# Shaping a minibinder against a hemerythrin-like protein

The target is a hemerythrin-like domain-containing protein from Sphingomonas. Its site is a largely helical surface, where a hydrophobic patch lies between a cluster of charged residues, the C-terminal tail and a short loop.

Target sequence: MAKPMRWHVIDEIDVVGLVSDHAALDRLCDRLEQHADWLPQRPSPREADALRADLRVALGRHVVREERLFTRVFAGSLAQPLCHTLIGQITAGHSACLAQSEDIVAALQPDAGATLCPEAFGYMLRCFFQGCRQAMAFEELALLALAGDRLTPAARAVLTQRLAAGAG

Starting binder, 87 residues: MRRRMAERRTLIKAAQSLINFLSNVKKDAIAELERRERNGSGSSDELKEQKEFIEEVSSVIELLEIYLDLLQELDREDEERERRRRR

Structure prediction before any mutation:
Amino acid sequence: MAKPMRWHVIDEIDVVGLVSDHAALDRLCDRLEQHADWLPQRPSPREADALRADLRVALGRHVVREERLFTRVFAGSLAQPLCHTLIGQITAGHSACLAQSEDIVAALQPDAGATLCPEAFGYMLRCFFQGCRQAMAFEELALLALAGDRLTPAARAVLTQRLAAGAG
Amino acid sequence: MRRRMAERRTLIKAAQSLINFLSNVKKDAIAELERRERNGSGSSDELKEQKEFIEEVSSVIELLEIYLDLLQELDREDEERERRRRR
Repeated sequence: MAKPMRWHVIDEIDVVGLVSDHAALDRLCDRLEQHADWLPQRPSPREADALRADLRVALGRHVVREERLFTRVFAGSLAQPLCHTLIGQITAGHSACLAQSEDIVAALQPDAGATLCPEAFGYMLRCFFQGCRQAMAFEELALLALAGDRLTPAARAVLTQRLAAGAG
Repeated sequence: MRRRMAERRTLIKAAQSLINFLSNVKKDAIAELERRERNGSGSSDELKEQKEFIEEVSSVIELLEIYLDLLQELDREDEERERRRRR
């Protein structure tokens, strides 16, 4: 029996899942940016609870799913040193985002002790949403630029349209 | 307009980061190729494949640089329009 064909083709469903996760994180980043713009006014207790929940669940789940996707895509197809280095950079970016999100979650607790001054809290928020947006853009560009023929035409179109919209 | 410019600047940073990443990959691949050629290691086919890899990475870098130049030009055009409107 002949060897099976390679099945590491990234189809539209995998890319739509990635883009859907990134859209959800974009909305979270937008909410955090609004609160950074409104400082010194802090989020209401209800909004703080919602932000903490979304940071814990949405970011953690996304990181796990995305690292699995990039490992599947690149570990099988790129020269091993390129794959290792790319995955390492993506993983380091995820670790930084998770650490920053933990700091924000702590700062949003109902009795966050000596209270971070508004300028420091704003800096914390801006570091997170700017870094998160940059990481998502890097990941989408890397997938489009480096996945090659493993993207179906429909998958490529989804990424191309998303990146074109951001360019203006 | 300001939201669009912020999104574009995020793309500029991401594109630059990816170019820097690939440039380091290319640099390392060239150094390894030169070492192999100097030492006579590797088959003729393996050396050819390494050269083709370097050319492929170079082509991707060049396309990303064109994209980056476009984004930066759009950014400069928007900044010029904003300066004129503020007067």

The binder's first helix runs along the site. Its R3 forms salt bridges with target D30 and E33, its A14 and L18 lie around target F138, and its F21 rests against target L82, T85 and L86. The second helix adds hydrophobic contacts alongside.

All structures and binding outcomes here come from computation, not from experiment. Each round makes substitutions in the best binder so far, called the template, and is judged against it.

## Round 1: L11A and L22N

With L11A and L22N, would you expect a stronger or weaker binder?

Prediction: Much weaker. In the template, L11 lies against G166 and A167 of the target's tail, and L22 against target L146. The variant cannot be placed on the target with confidence. Shortening one leucine and making the other polar plausibly removes hydrophobic contact, though their effects cannot be separated.

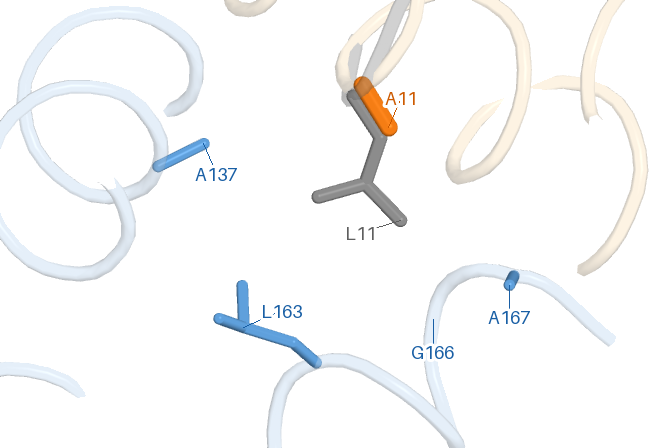
L11A overlaid on the template's pose near target A137, L163, G166 and A167, with the old side chain gray, the new one orange and target residues blue. Throughout, dashed lines are the polar contacts of just the one model drawn; the text follows the consensus of the predictions, so the two can differ.

## Round 2: A14L and L18I

Do A14L and L18I improve binding to the target?

Prediction: No, they make it far worse. Binder A14 sits against target A137 and F138, while binder L18 meets target F138, L141 and A142. No reliable binding mode emerges afterward. Leucine may crowd the space that alanine fills, or isoleucine may fit the neighboring patch poorly.

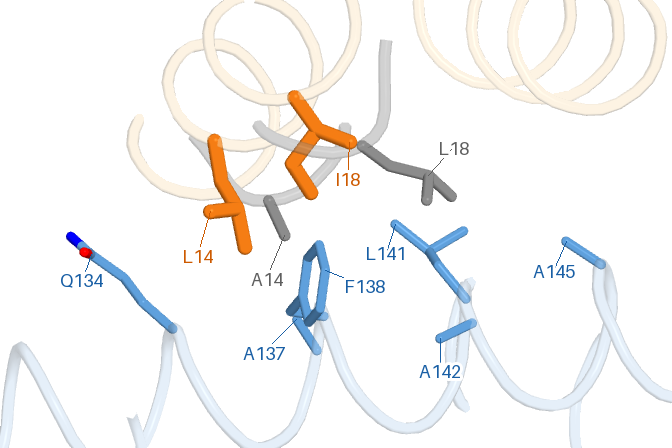
A14L and L18I beside target A137, F138, L141 and A142.

## Round 3: A14F and F21S

What happens to affinity when A14F and F21S are introduced?

Prediction: It falls sharply, and the binder's placement becomes uncertain. A14F puts a large ring where a methyl group meets target A137 and F138. F21S replaces the ring covering target L82, T85 and L86 with a small polar group. Crowding, lost hydrophobic contact or both could be responsible.

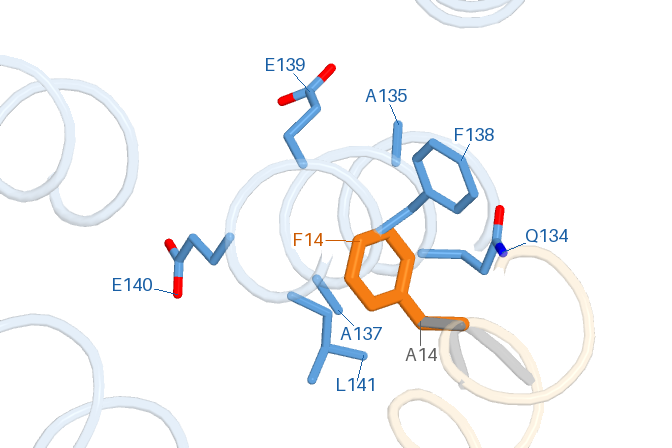
A14F overlaid on the template's pose near target Q134, A137, F138 and L141.

## Round 4: A15G and L18I

Do A15G and L18I strengthen or weaken the complex?

Prediction: They weaken it greatly, leaving no dependable model of the interface. Binder A15 only grazes target L141, but glycine can destabilize a helix by making its backbone more flexible. L18I again reshapes the side chain facing target F138, L141 and A142. It recurs from round 2, which makes it a suspect without isolating it.

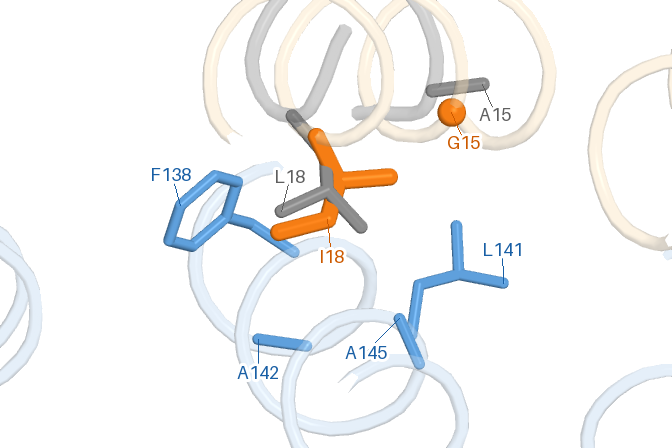
L18I and A15G beside target F138, L141, A142 and A145.

## Round 5: E7W and R8V

If E7W and R8V were made, would you call the result a stronger or weaker binder?

Prediction: Stronger, and this becomes the template. Where E7 only brushes target A165 and G166, W7 lies against target A137 and A165 and hydrogen-bonds to the backbone of R162. R8V gives up a hydrogen bond to the backbone of target A167 and leaves a faint contact with A165.

Nearby, binder L11 shifts from target G166 and A167 to A165, binder L71 leaves target A167, and binder Y67 gains a hydrogen bond to the backbone of target L163. The broad tryptophan ring may help by bridging the target's helix and tail, although the gain belongs to the pair.

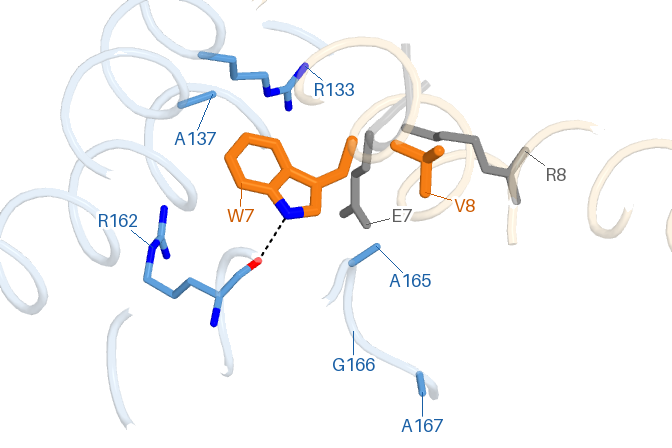
E7W and R8V near target A137, R162, A165 and A167.

## Round 6: R4K and F53L

Do R4K and F53L improve binding?

Prediction: No, they are roughly neutral and are not kept. K4 settles against target G166, which R4 only skims. L53 retains the phenylalanine's contact with target L82 but loses A79. Meanwhile, binder F21 gains target Q89 and binder L11 loses target A165. These small exchanges may cancel out.

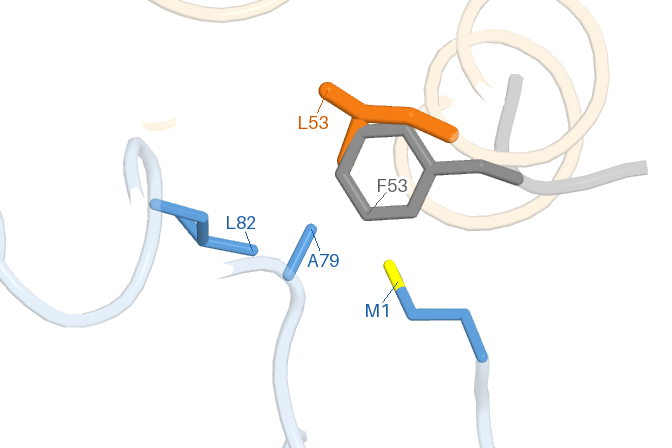
F53L near target A79 and L82.

## Round 7: L18I

What happens to affinity when L18I is introduced alone?

Prediction: It drops steeply. The leucine's fit against target F138, L141 and A142 gives way to a complex with no trustworthy arrangement. Isoleucine is the same size but branches next to the backbone, so shape is the likely problem. This substitution could by itself account for rounds 2 and 4, leaving the effects of A14L and A15G unknown.

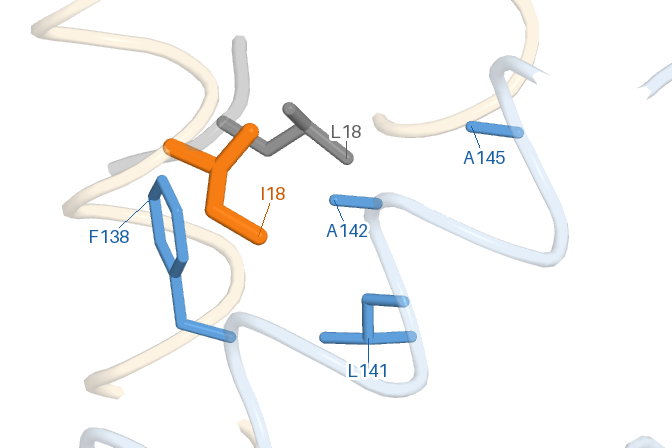
L18I facing target F138, L141, A142 and A145.

## Round 8: A6R and V57L

Do A6R and V57L strengthen or weaken the complex?

Prediction: They strengthen it, and both enter the template. Neither original residue has a steady contact with the target. R6 now forms salt bridges with target D30 and E33 and lies along E33 and R133, while L57 lightly touches target L82.

Pairing with the acidic residues plausibly outweighs repulsion from target R133. Leucine also favors helices more than valine does, so V57L may contribute too.

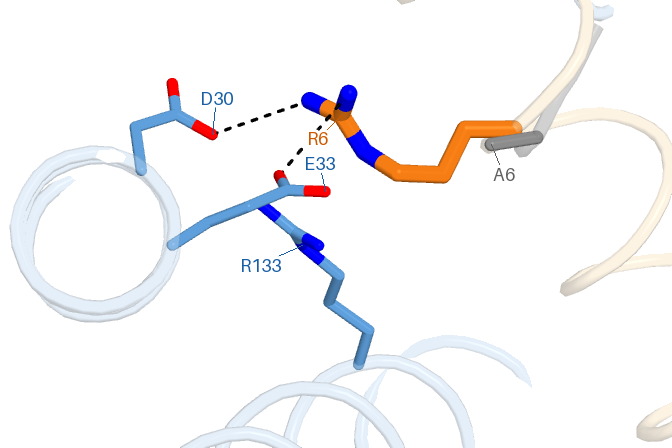
A6R beside target D30, E33 and R133.

## Round 9: R4F and T10Q

Would R4F and T10Q give a stronger or weaker binder?

Prediction: Far weaker, with no convincing placement on the target. In the template, R4 hardly reaches target A165 and G166, and T10 rests against target R133. The longer glutamine may not fit there, or phenylalanine may be unsuitable beside the tail. The contacts do not settle which matters.

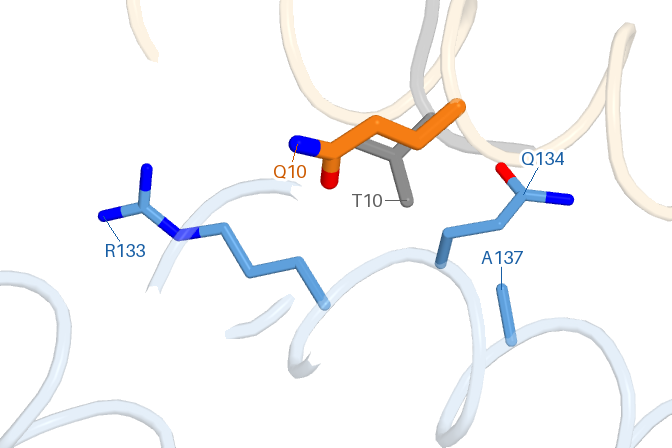
T10Q beside target R133, Q134 and A137.

## Round 10: L22M and V60F

Do L22M and V60F improve binding?

Prediction: No, binding is much worse. Binder L22 contacts target L146, and binder V60 just reaches target A145 and L146. The variant's position is too uncertain to assign new contacts. Both substitutions face the same spot, so a bulky ring beside a longer methionine may overfill it.

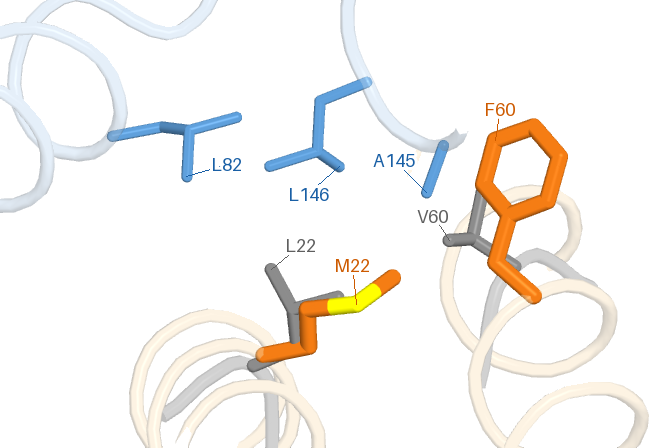
L22M and V60F near target L82, A145 and L146.

## Round 11: L11V and F21V

How does affinity respond to L11V and F21V?

Prediction: It holds steady, and the template is unchanged. V11 loses the leucine's contact with target L163 and only grazes A137. V21 meets target Q89 in place of L82, T85 and L86. Binder W7 also loses its hold on target R162 and A165. The contacts do not explain why these losses cost so little.

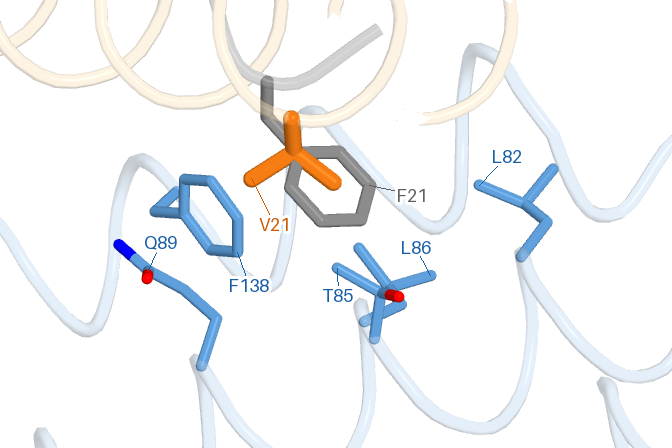
F21V near target L82, T85, L86 and Q89.

## Round 12: R6D and E55W

Do R6D and E55W strengthen or weaken the complex?

Prediction: They weaken it. R6D removes the salt bridges to target D30 and E33 and puts a negative charge near E33. Binder L64 also loses contact with target L141. Position 55 has no lasting target contact as either glutamate or tryptophan, making the charge reversal the likelier cause, though it is not tested alone.

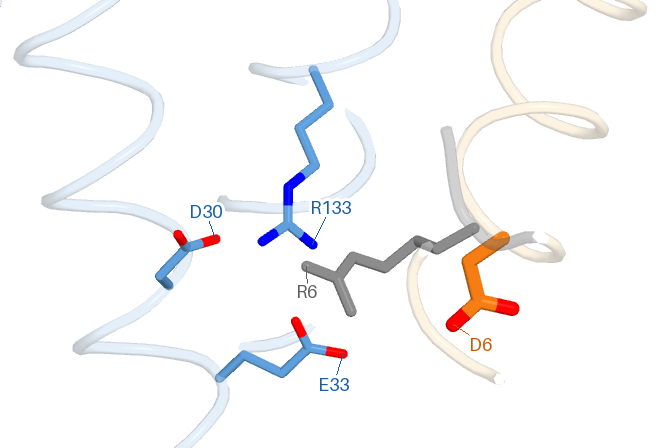
R6D beside target D30, E33 and R133.

## Round 13: L11I and V60I

With L11I and V60I, would you call the binder stronger or weaker?

Prediction: Weaker. I60 sits more firmly against target L146 than valine does, but I11 trades close contact with target L163 for glancing contacts with A137, L141 and L163. Binder W7 shifts from target A137 and R162 toward L163 and G166.

Disturbed packing near the tail may be the cost. Losing target R162 is unlikely to be the whole reason, since that also happens in the neutral round 11.

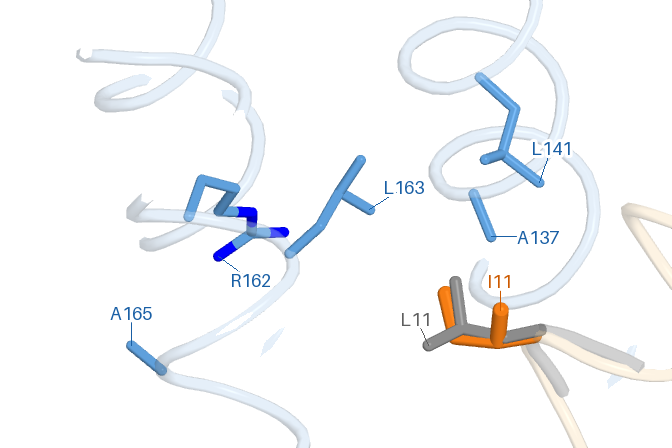
L11I near target A137, L141, R162 and L163.

## Round 14: F21L

Does F21L improve binding to the target?

Prediction: Yes, and it joins the template. L21 keeps the contacts with target T85 and L86 and exchanges L82 for Q89. Binder L22 moves from target L146 to L82, and binder V25 gains target T85.

Leucine may let the helix settle more closely than phenylalanine allows, while still reaching residues that the shorter valine misses in round 11. Serine, tried in round 3, would offer little hydrophobic surface.

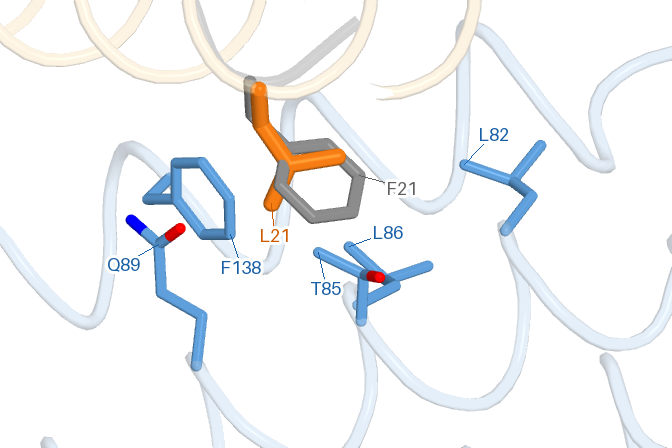
F21L near target L82, T85, L86 and Q89.

## Round 15: K13G

What happens to affinity when K13G is introduced?

Prediction: It stays about the same, and the template retains lysine. Both K13 and G13 make a backbone hydrogen bond with target Q134. That bond does not need the lysine side chain, which probably explains why removing it matters little.

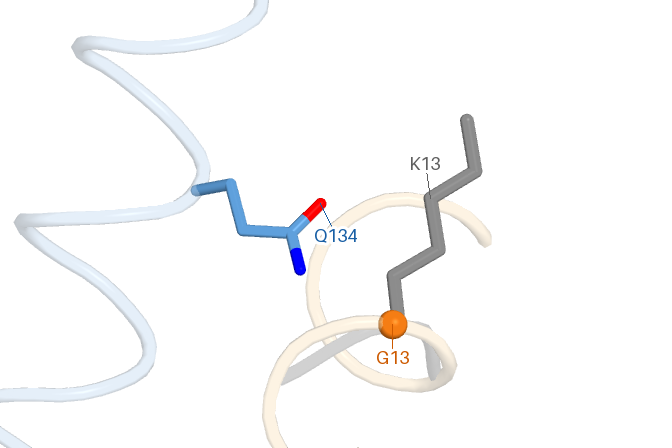
K13G beside target Q134.

## Round 16: E56D

Does E56D strengthen or weaken the complex?

Prediction: It does neither, and is not carried forward. Binder E56 has only a marginal contact with target K3, which the shorter aspartate loses, while binder V60 gains contact with target L146. Keeping the same charge at the edge of the interface appears to change little.

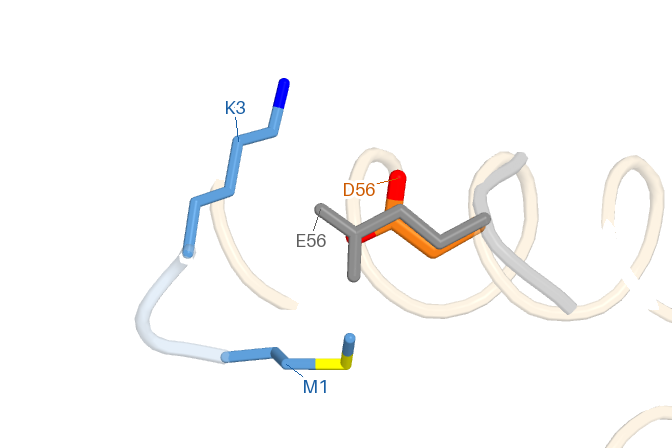
E56D near target M1 and K3.

## Round 17: R6Q and L18M

Would R6Q and L18M make a stronger or weaker binder?

Prediction: Neither; binding is comparable, so the template stands. Q6 replaces the salt bridge to target E33 with a hydrogen bond and removes the like charge near target R133. M18 covers target F138, L141 and A142, as leucine does. Binder R4 gains a hydrogen bond to the backbone of target A165, and binder Y67 settles against target L163.

Like leucine, methionine has no branch next to the backbone, which may be why it is tolerated where isoleucine is not.

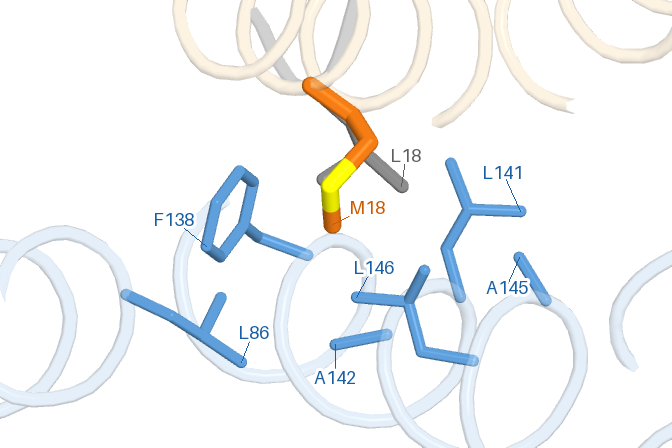
L18M facing target F138, L141 and A142.

## The best design

The best design is the template from round 14, carrying A6R, E7W, R8V, F21L and V57L. It is predicted to bind far better than the starting design, and its interface is modelled with confidence.

Final sequence: MRRRMRWVRTLIKAAQSLINLLSNVKKDAIAELERRERNGSGSSDELKEQKEFIEELSSVIELLEIYLDLLQELDREDEERERRRRR

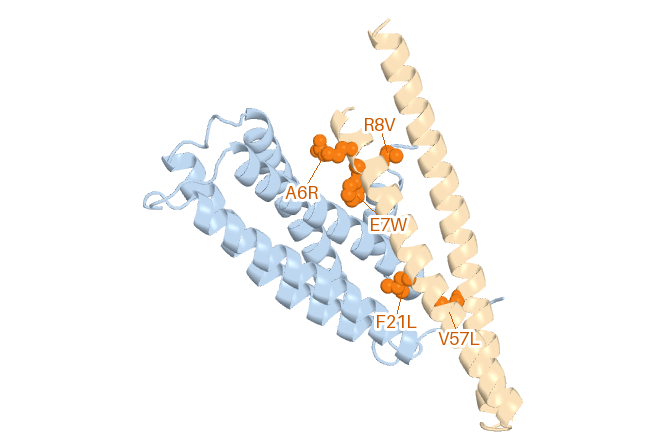
The final complex, with the target pale blue, the binder pale orange and side chains that differ from the start as orange spheres.

## What this target wants from a binder

The predictions favor a helix with a closely fitted hydrophobic center. Binder position 18, facing target F138, L141 and A142, suits leucine and appears to accept methionine. Position 21 does better with leucine than phenylalanine against target T85, L86 and Q89. Alanine at 14, threonine at 10 and leucine at 11 and 22 are the safer choices, although their replacements are only tested in pairs. On the second helix, binder F53, L64 and Y67 supply supporting hydrophobic contacts.

Toward the binder's N-terminus, the favored design has tryptophan at 7, introduced with V8, spanning target A137 and the tail. It also has arginine at 6, introduced with L57, reaching target E33, while binder R3 pairs with target D30. A hydrogen-bonding glutamine also seems acceptable at 6.

The clearest thing to avoid is isoleucine at binder position 18. With less certainty, the predictions also argue against a negative charge at 6, bulky side chains at 14, and enlarging 22 and 60 together near target L146.